Edits to a minibinder against a bacterial ribosomal protein

The target is a bacterial ribosomal protein with this sequence: MKNEGRNAKRINSVRDLEVYKLAFESAMEIFEISKSFPKEEQYSLTDQVRRSSRSVCANLAEGWRKRRYKAVFVNKLTDAEQEAAETQTWLEFSLKCKYINNETFKRLDEKYEHIFAMLITMERKADSFCKD

The starting binder is: DEDDDEEIDDPEELRREYRKAKRKLKRAKRRLEDSQDSDDDERIKALRKLKKAFRRYFNVALQLAELNQ

A model of the two together, with the target as the first chain:
Amino acid sequence: MKNEGRNAKRINSVRDLEVYKLAFESAMEIFEISKSFPKEEQYSLTDQVRRSSRSVCANLAEGWRKRRYKAVFVNKLTDAEQEAAETQTWLEFSLKCKYINNETFKRLDEKYEHIFAMLITMERKADSFCKD
Amino acid sequence: DEDDDEEIDDPEELRREYRKAKRKLKRAKRRLEDSQDSDDDERIKALRKLKKAFRRYFNVALQLAELNQ
């Protein structure tokens, strides 16, 4: 993921990870756009897409805390991938229900594809994170 | 693809499809987990299958909820 492993002080917190920053920004954007979703979705689509997008961040945070255990770390990264996939699906429904326009959908969908790529890279390089 | 959005008129068939979609979603999650040591192509394929399983599961679950109104 990062080629800056020679300076451990630069990655002191999960919040320093580029994948976490992107997932957090994406979750906040979903929170903002979903404020305009119809009230009948409050306890369904709106709730679900907010939950799944935030869970990407939560799984990353938990995995980061437990990263000395490689299997646990990789499992939590895979859990984050699952939540990202769920988020993309909810965004597809949001588009089809016309709650978001195509430009918004495409932007967020691409952000989650980027999140996937970073998560997969972290799994492949998991040993470099587990030594801490 | 297009079959993920198919409406099912028969209530018994809909319930059966719901159980099937739920099992497929569980297997797709397992497949992604099992692919952790696989090459990138296999990871991407597992991810694509997971997204398809979510789409089908949510579509059938919604239809089933409408039936129970």

Nothing here comes from an experiment; the structures and all changes in binding are a model's predictions.

In the starting binder, K51 lies against target A85 and F116, hydrogen bonds to Q88 and forms a salt bridge with E113. What does K51I do?

Prediction: The mutant is predicted to bind more weakly than the starting binder, which remains the current lead. The model cannot place it reliably on the target. Isoleucine probably falls short because it lacks lysine's reach and charged tip.

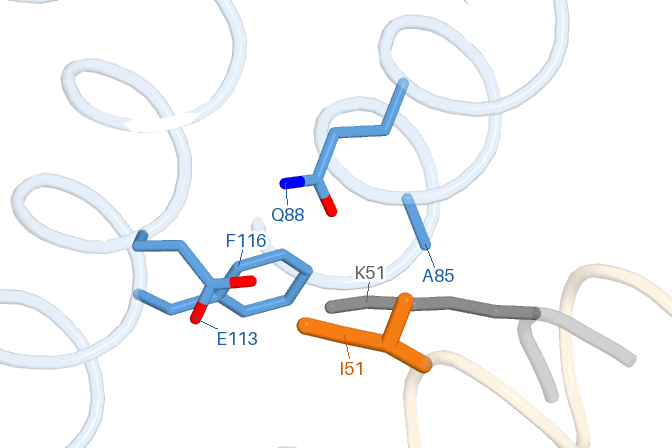
Binder edit K51I, with the old side chain gray, the new one orange, and target A85, Q88, E113 and F116 blue. Only one of the repeated predictions is pictured each time, with dashes for its possible hydrogen bonds; some don't hold up in repeat predictions, and the text doesn't count them.

Binder F58 rests on target E86, T89, W90 and F93. How does F58M compare?

Prediction: It outperforms the starting binder in silico and becomes the current lead. M58 contacts target T89, W90 and F93. Flexible methionine may settle against these aromatic rings more easily than a rigid phenyl group, while keeping the contact nonpolar.

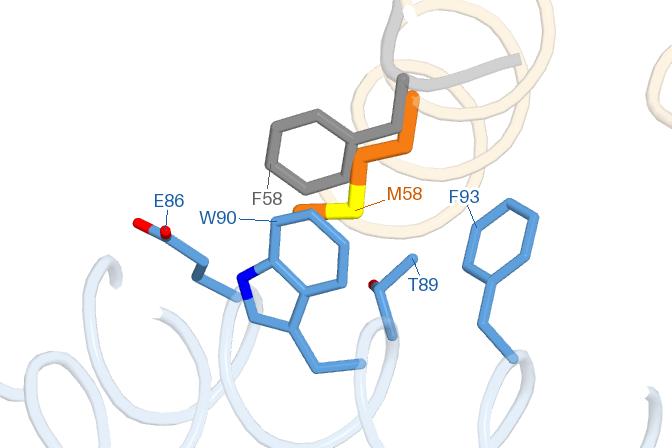
Binder edit F58M beside target E86, T89, W90 and F93.

L47, on the binder's second helix, touches target F116. What follows from L47Y?

Prediction: The mutant is predicted to bind far more tightly, and the current lead now carries F58M and L47Y. Y47 keeps the F116 contact, extends to target E81, A85 and Q88, and hydrogen bonds to Q88 and the backbone of A85. Binder K51 trades its hydrogen bond to Q88 for packing and leaves F116. Tyrosine seems to suit a site with both a surface for its ring and partners for its hydroxyl.

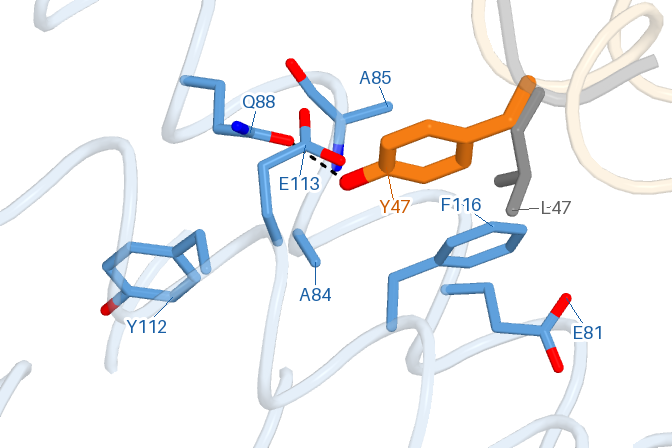
Binder edit L47Y among target residues including E81, A85, Q88 and F116.

Binder L50 sits against target Q82 and A85. How does L50H fare?

Prediction: This mutant is much less likely to bind, by the model, and is set aside. No dependable bound arrangement emerges. A polar, flat imidazole may be a poor substitute for leucine against the methyl group of target A85.

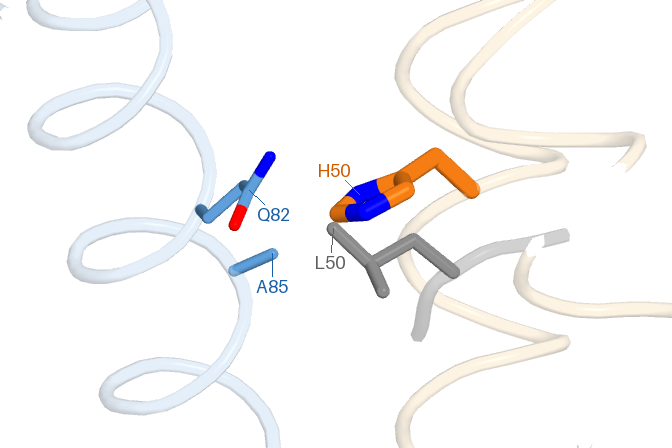
Binder edit L50H next to target Q82 and A85.

Binder Y47 contacts target E81, A85, Q88 and F116, with hydrogen bonds to Q88 and the A85 backbone. What is the effect of Y47F?

Prediction: The edit is predicted to diminish binding sharply, so tyrosine stays. F47 contacts only target A85 and F116, and the hydrogen bonds are gone. Since the side chains differ only by a hydroxyl, that group likely supplies much of tyrosine's advantage.

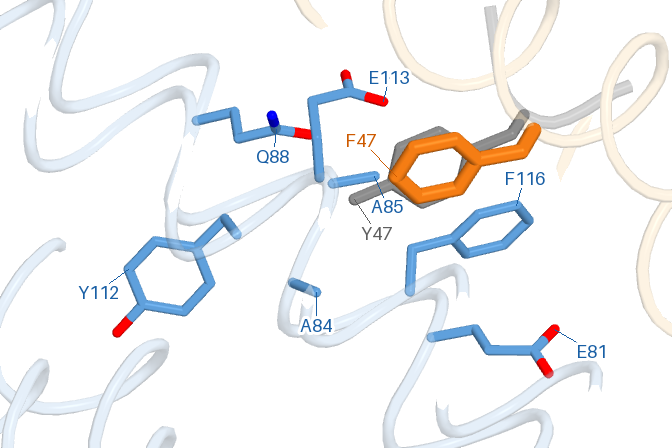
Binder edit Y47F among target residues including E81, A85, Q88 and F116.

Binder M58 lies on target T89, W90 and F93. What happens with M58D?

Prediction: The mutant underperforms the current lead in silico, and methionine is kept. D58 still meets target W90 and F93 but loses T89. A short carboxylate probably pays a price for shedding water beside aromatic rings.

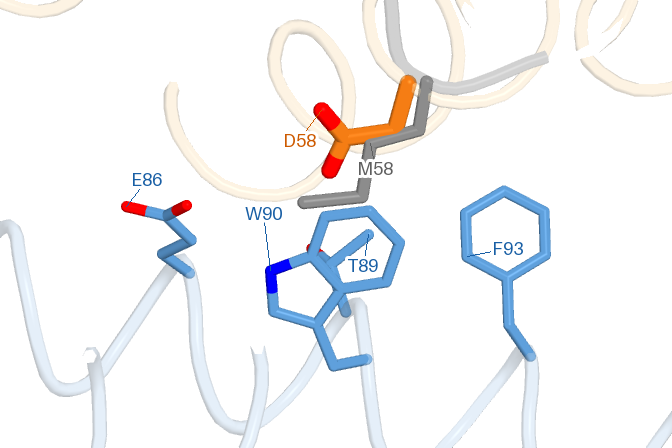
Binder edit M58D beside target E86, T89, W90 and F93.

Binder N59 only grazes target F93. What does N59K do?

Prediction: Modelled binding is about the same, and the edit is not carried forward. K59 also just brushes F93, which suggests that neither side chain contributes much to the interface.

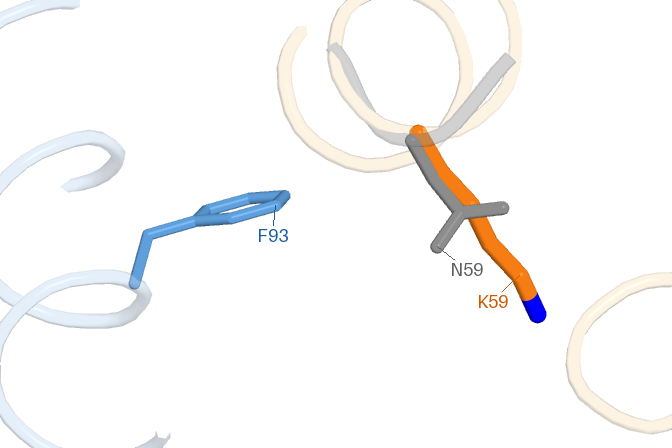
Binder edit N59K near target F93.

Binder R43 forms salt bridges with target E81 and E123. How does R43Y compare with the current lead?

Prediction: It is predicted to bind far more weakly, so arginine stays. The model finds no convincing placement for the mutant. Neutral tyrosine cannot form salt bridges with the glutamates, and losing that charge pairing is the likely cause.

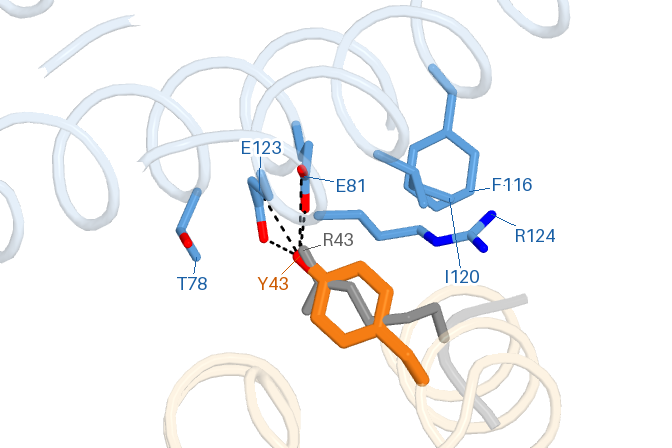
Binder edit R43Y among target residues including E81, I120, E123 and R124.

A61, late in the binder's second helix, has no consistent contact with the target. What comes of A61W?

Prediction: The edit is predicted to boost binding and joins F58M and L47Y in the current lead. W61 reaches target S44, Q48 and W90. Binder R55 also gains contact with target T89, and binder L62 with target W90. The large indole appears to extend the interface onto a surface that alanine cannot reach.

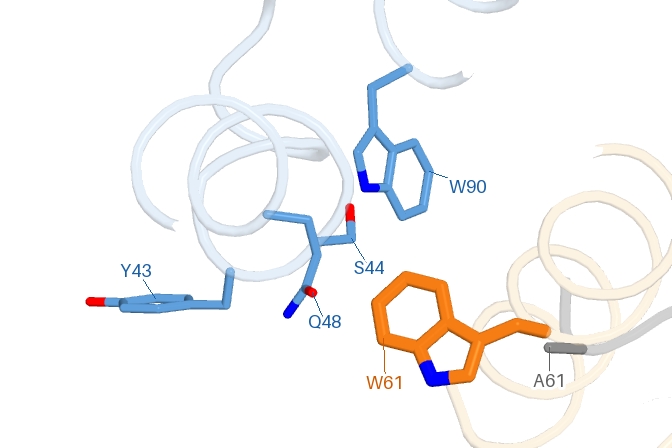
Binder edit A61W with target Y43, S44, Q48 and W90.

E33, on the binder's first helix, sits close to the similarly charged target D79. What is the effect of E33R?

Prediction: The mutant is about as likely to bind, by the model, and the current lead stands. R33 forms a salt bridge with target D79 and both touches and hydrogen bonds to N75. These contacts look favorable and do not explain the lack of change.

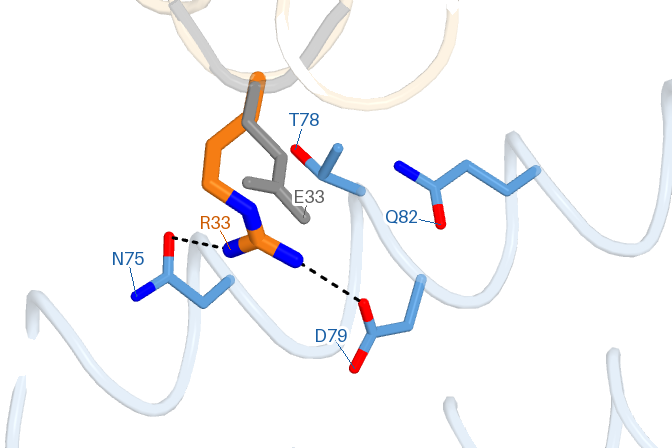
Binder edit E33R facing target N75, T78, D79 and Q82.

With binder E33 still next to target D79, how does E33A fare?

Prediction: It performs on a par with the current lead in silico and is not kept. A33 makes only glancing contact with target T78, and binder Y47 loses its contact with target E81. Any repulsion between E33 and D79 may be too mild for its removal to matter.

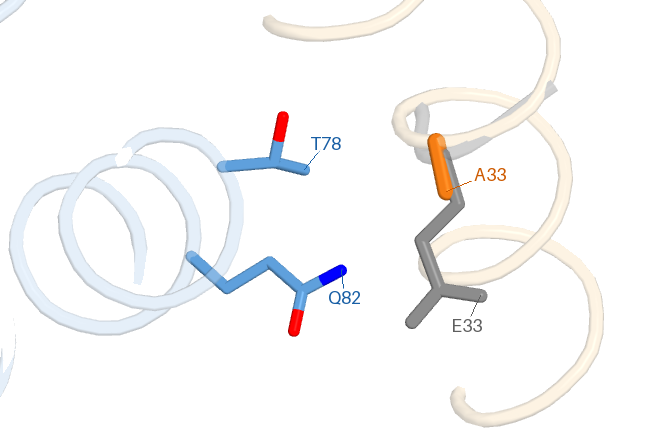
Binder edit E33A near target T78 and Q82.

Binder D40 makes a salt bridge with target R124. What happens with D40Y?

Prediction: Predicted binding hardly moves, and aspartate stays. Y40 leans on target I120 instead, while binder Y47 loses its packing against target Q88. The new nonpolar contact may offset the losses, or the salt bridge may be worth little to begin with.

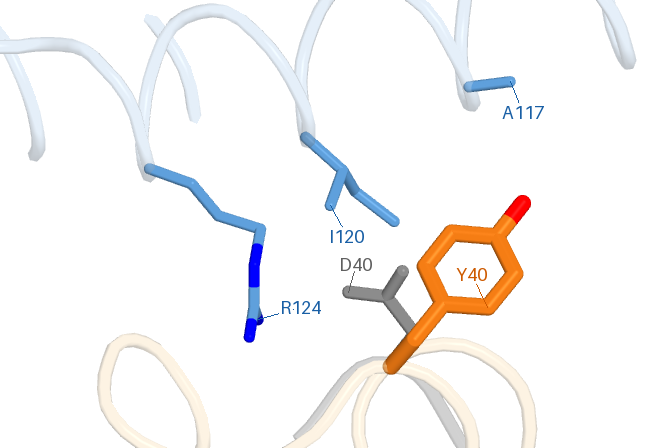
Binder edit D40Y beside target A117, I120 and R124.

Binder F54 lies across target A85, E86 and T89. What does F54R do?

Prediction: The mutant underperforms by a wide margin in silico and is dropped. Its position on the target is uncertain. Although arginine could in principle pair with target E86, this spot seems to favor a nonpolar ring over a flexible, charged chain.

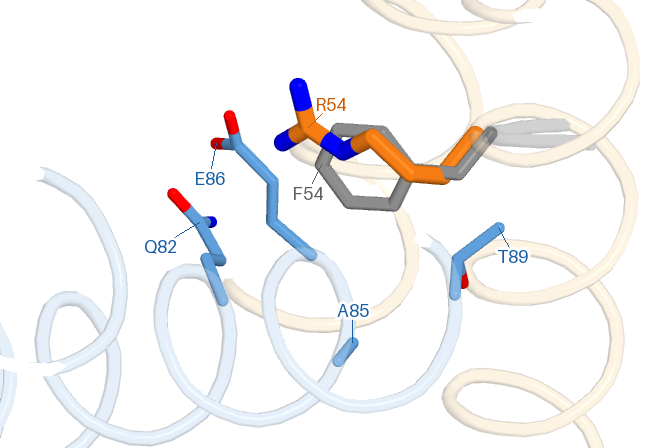
Binder edit F54R, with the mutant laid onto the current lead's pose, beside target Q82, A85, E86 and T89.

Binder E33 remains close to target D79 in the current lead. How does E33L compare?

Prediction: The mutant is predicted to bind about as tightly, and the edit is left out. L33 only skims target N75 and T78. With glutamate, arginine, alanine and leucine all faring alike, this position probably lies on a tolerant rim of the interface.

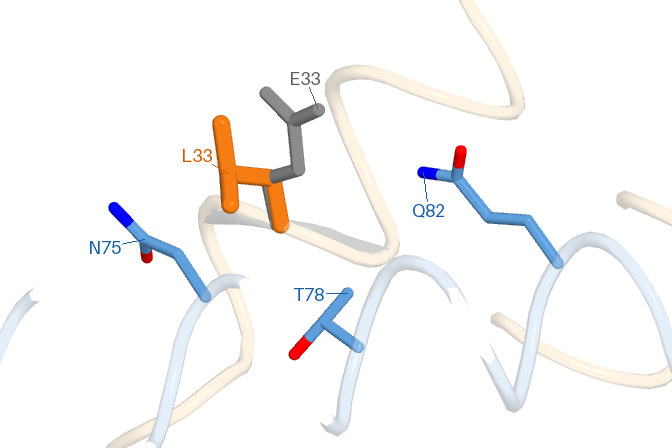
Binder edit E33L near target N75, T78 and Q82.

E66, near the binder's C-terminus, makes no lasting contact with the target. What follows from E66R?

Prediction: The model finds binding about equally likely, so the current lead is unchanged. R66 has no regular partner on the target either, and is presumably too distant for the charge reversal to register.

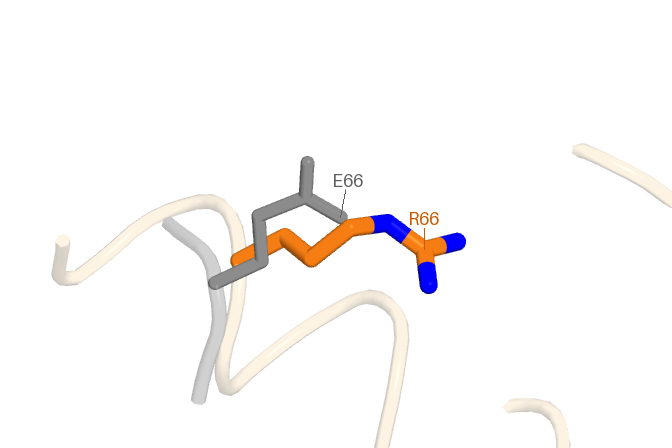
Binder edit E66R, with no target residue close enough to be drawn.

D5, in a loop near the binder's N-terminus, forms a salt bridge with target K96. What is the effect of D5G?

Prediction: The edit is predicted to leave binding much as it is, and is not adopted. G5 has no persistent contact with the target. A salt bridge from a loop that may be mobile and exposed to water probably adds little.

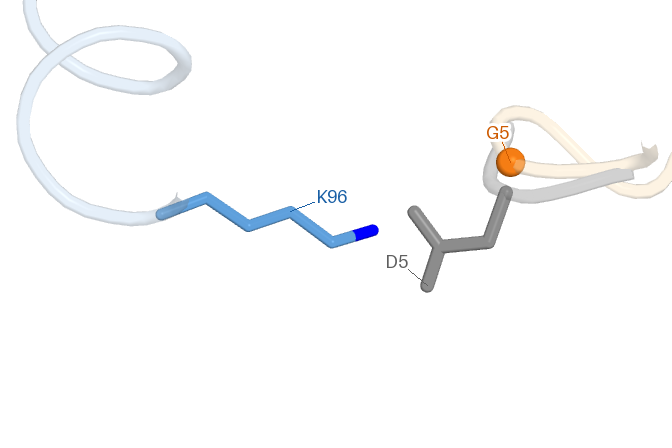
Binder edit D5G near target K96.

Binder D5 still pairs with target K96 in the current lead. How does D5N fare?

Prediction: The two are roughly level in silico, and aspartate remains. N5 makes only faint contact with K96. As with glycine, the charge pair appears dispensable.

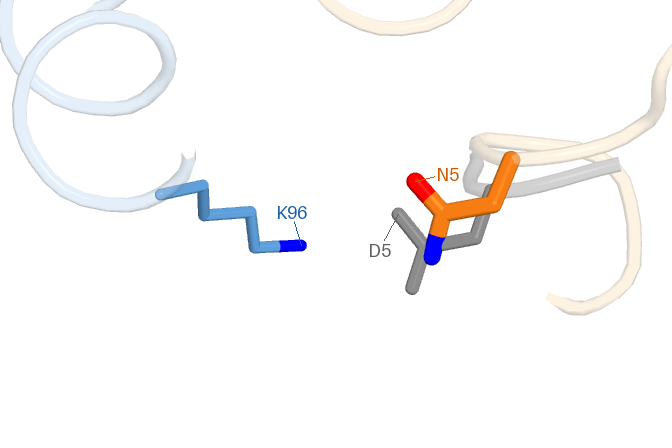
Binder edit D5N near target K96.

The ring of binder F54 covers target A85, E86 and T89. What happens with F54G?

Prediction: Binding is far less likely, by the model, and phenylalanine stays. The mutant has no well-defined position on the target. Glycine removes the whole packing surface and may also loosen the binder's helix, and this edit cannot separate those effects.

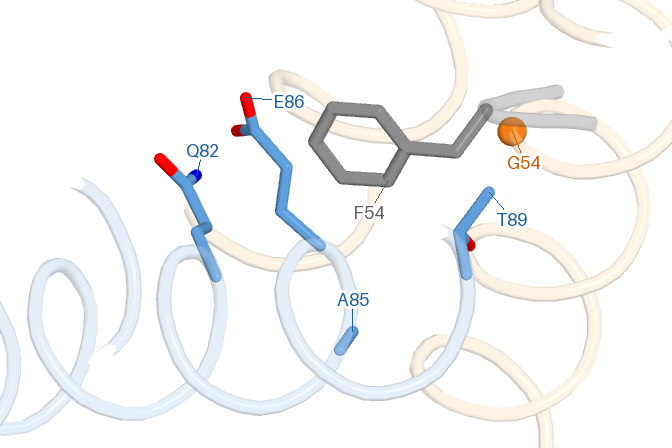
Binder edit F54G beside target Q82, A85, E86 and T89.

Starting again from binder F54 against target A85, E86 and T89, what does F54H do?

Prediction: The mutant is predicted to bind more weakly and is not kept, though the drop is smaller than with arginine or glycine. H54 still contacts target A85, E86 and T89. A flat ring seems to preserve the fit, while the smaller, more polar imidazole probably makes a poorer contact than a phenyl group.

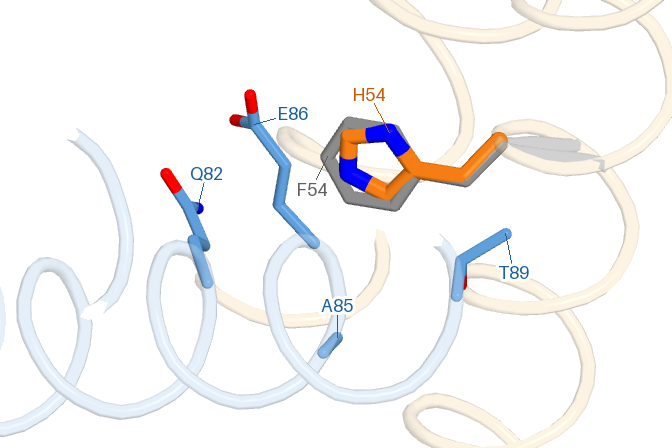
Binder edit F54H beside target Q82, A85, E86 and T89.

The best design of the series carries L47Y, F58M and A61W. It is predicted to bind far more tightly than the starting binder, and its interface is modelled with confidence. Its sequence is: DEDDDEEIDDPEELRREYRKAKRKLKRAKRRLEDSQDSDDDERIKAYRKLKKAFRRYMNVWLQLAELNQ

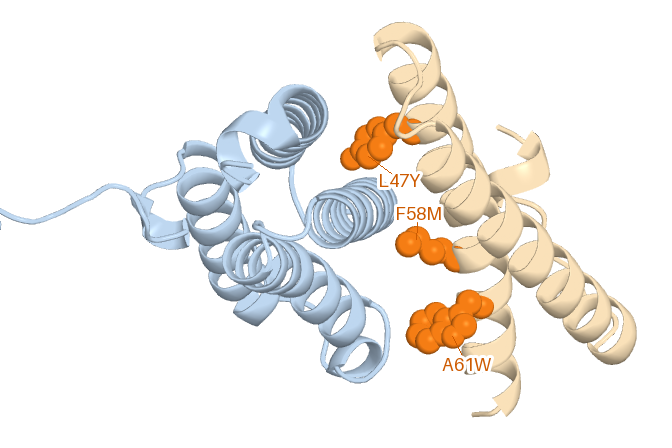
The whole final complex, with the target pale blue, the binder pale orange, and the side chains changed by L47Y, F58M and A61W as orange spheres.

The predictions favor a binder whose second helix carries the interface. At binder position 43 they favor arginine, paired with target E81 and E123. At 47 they favor tyrosine, with its ring against target F116 and hydrogen bonds to Q88 and the A85 backbone. Leucine suits position 50 against target Q82 and A85, lysine suits 51 within reach of target E113, and phenylalanine suits 54 over target A85, E86 and T89. Farther along, the model prefers a flexible, nonpolar methionine at 58 against target W90 and F93, and a large tryptophan at 61 reaching target S44, Q48 and W90.

The predictions argue against removing the positive charge at binder positions 43 or 51, removing the hydroxyl at 47, placing polar or charged side chains at 50, 54 or 58, and shrinking 54 to glycine. They are largely indifferent to the edits tried at binder positions 5, 33, 40, 59 and 66, even those that make or break a salt bridge.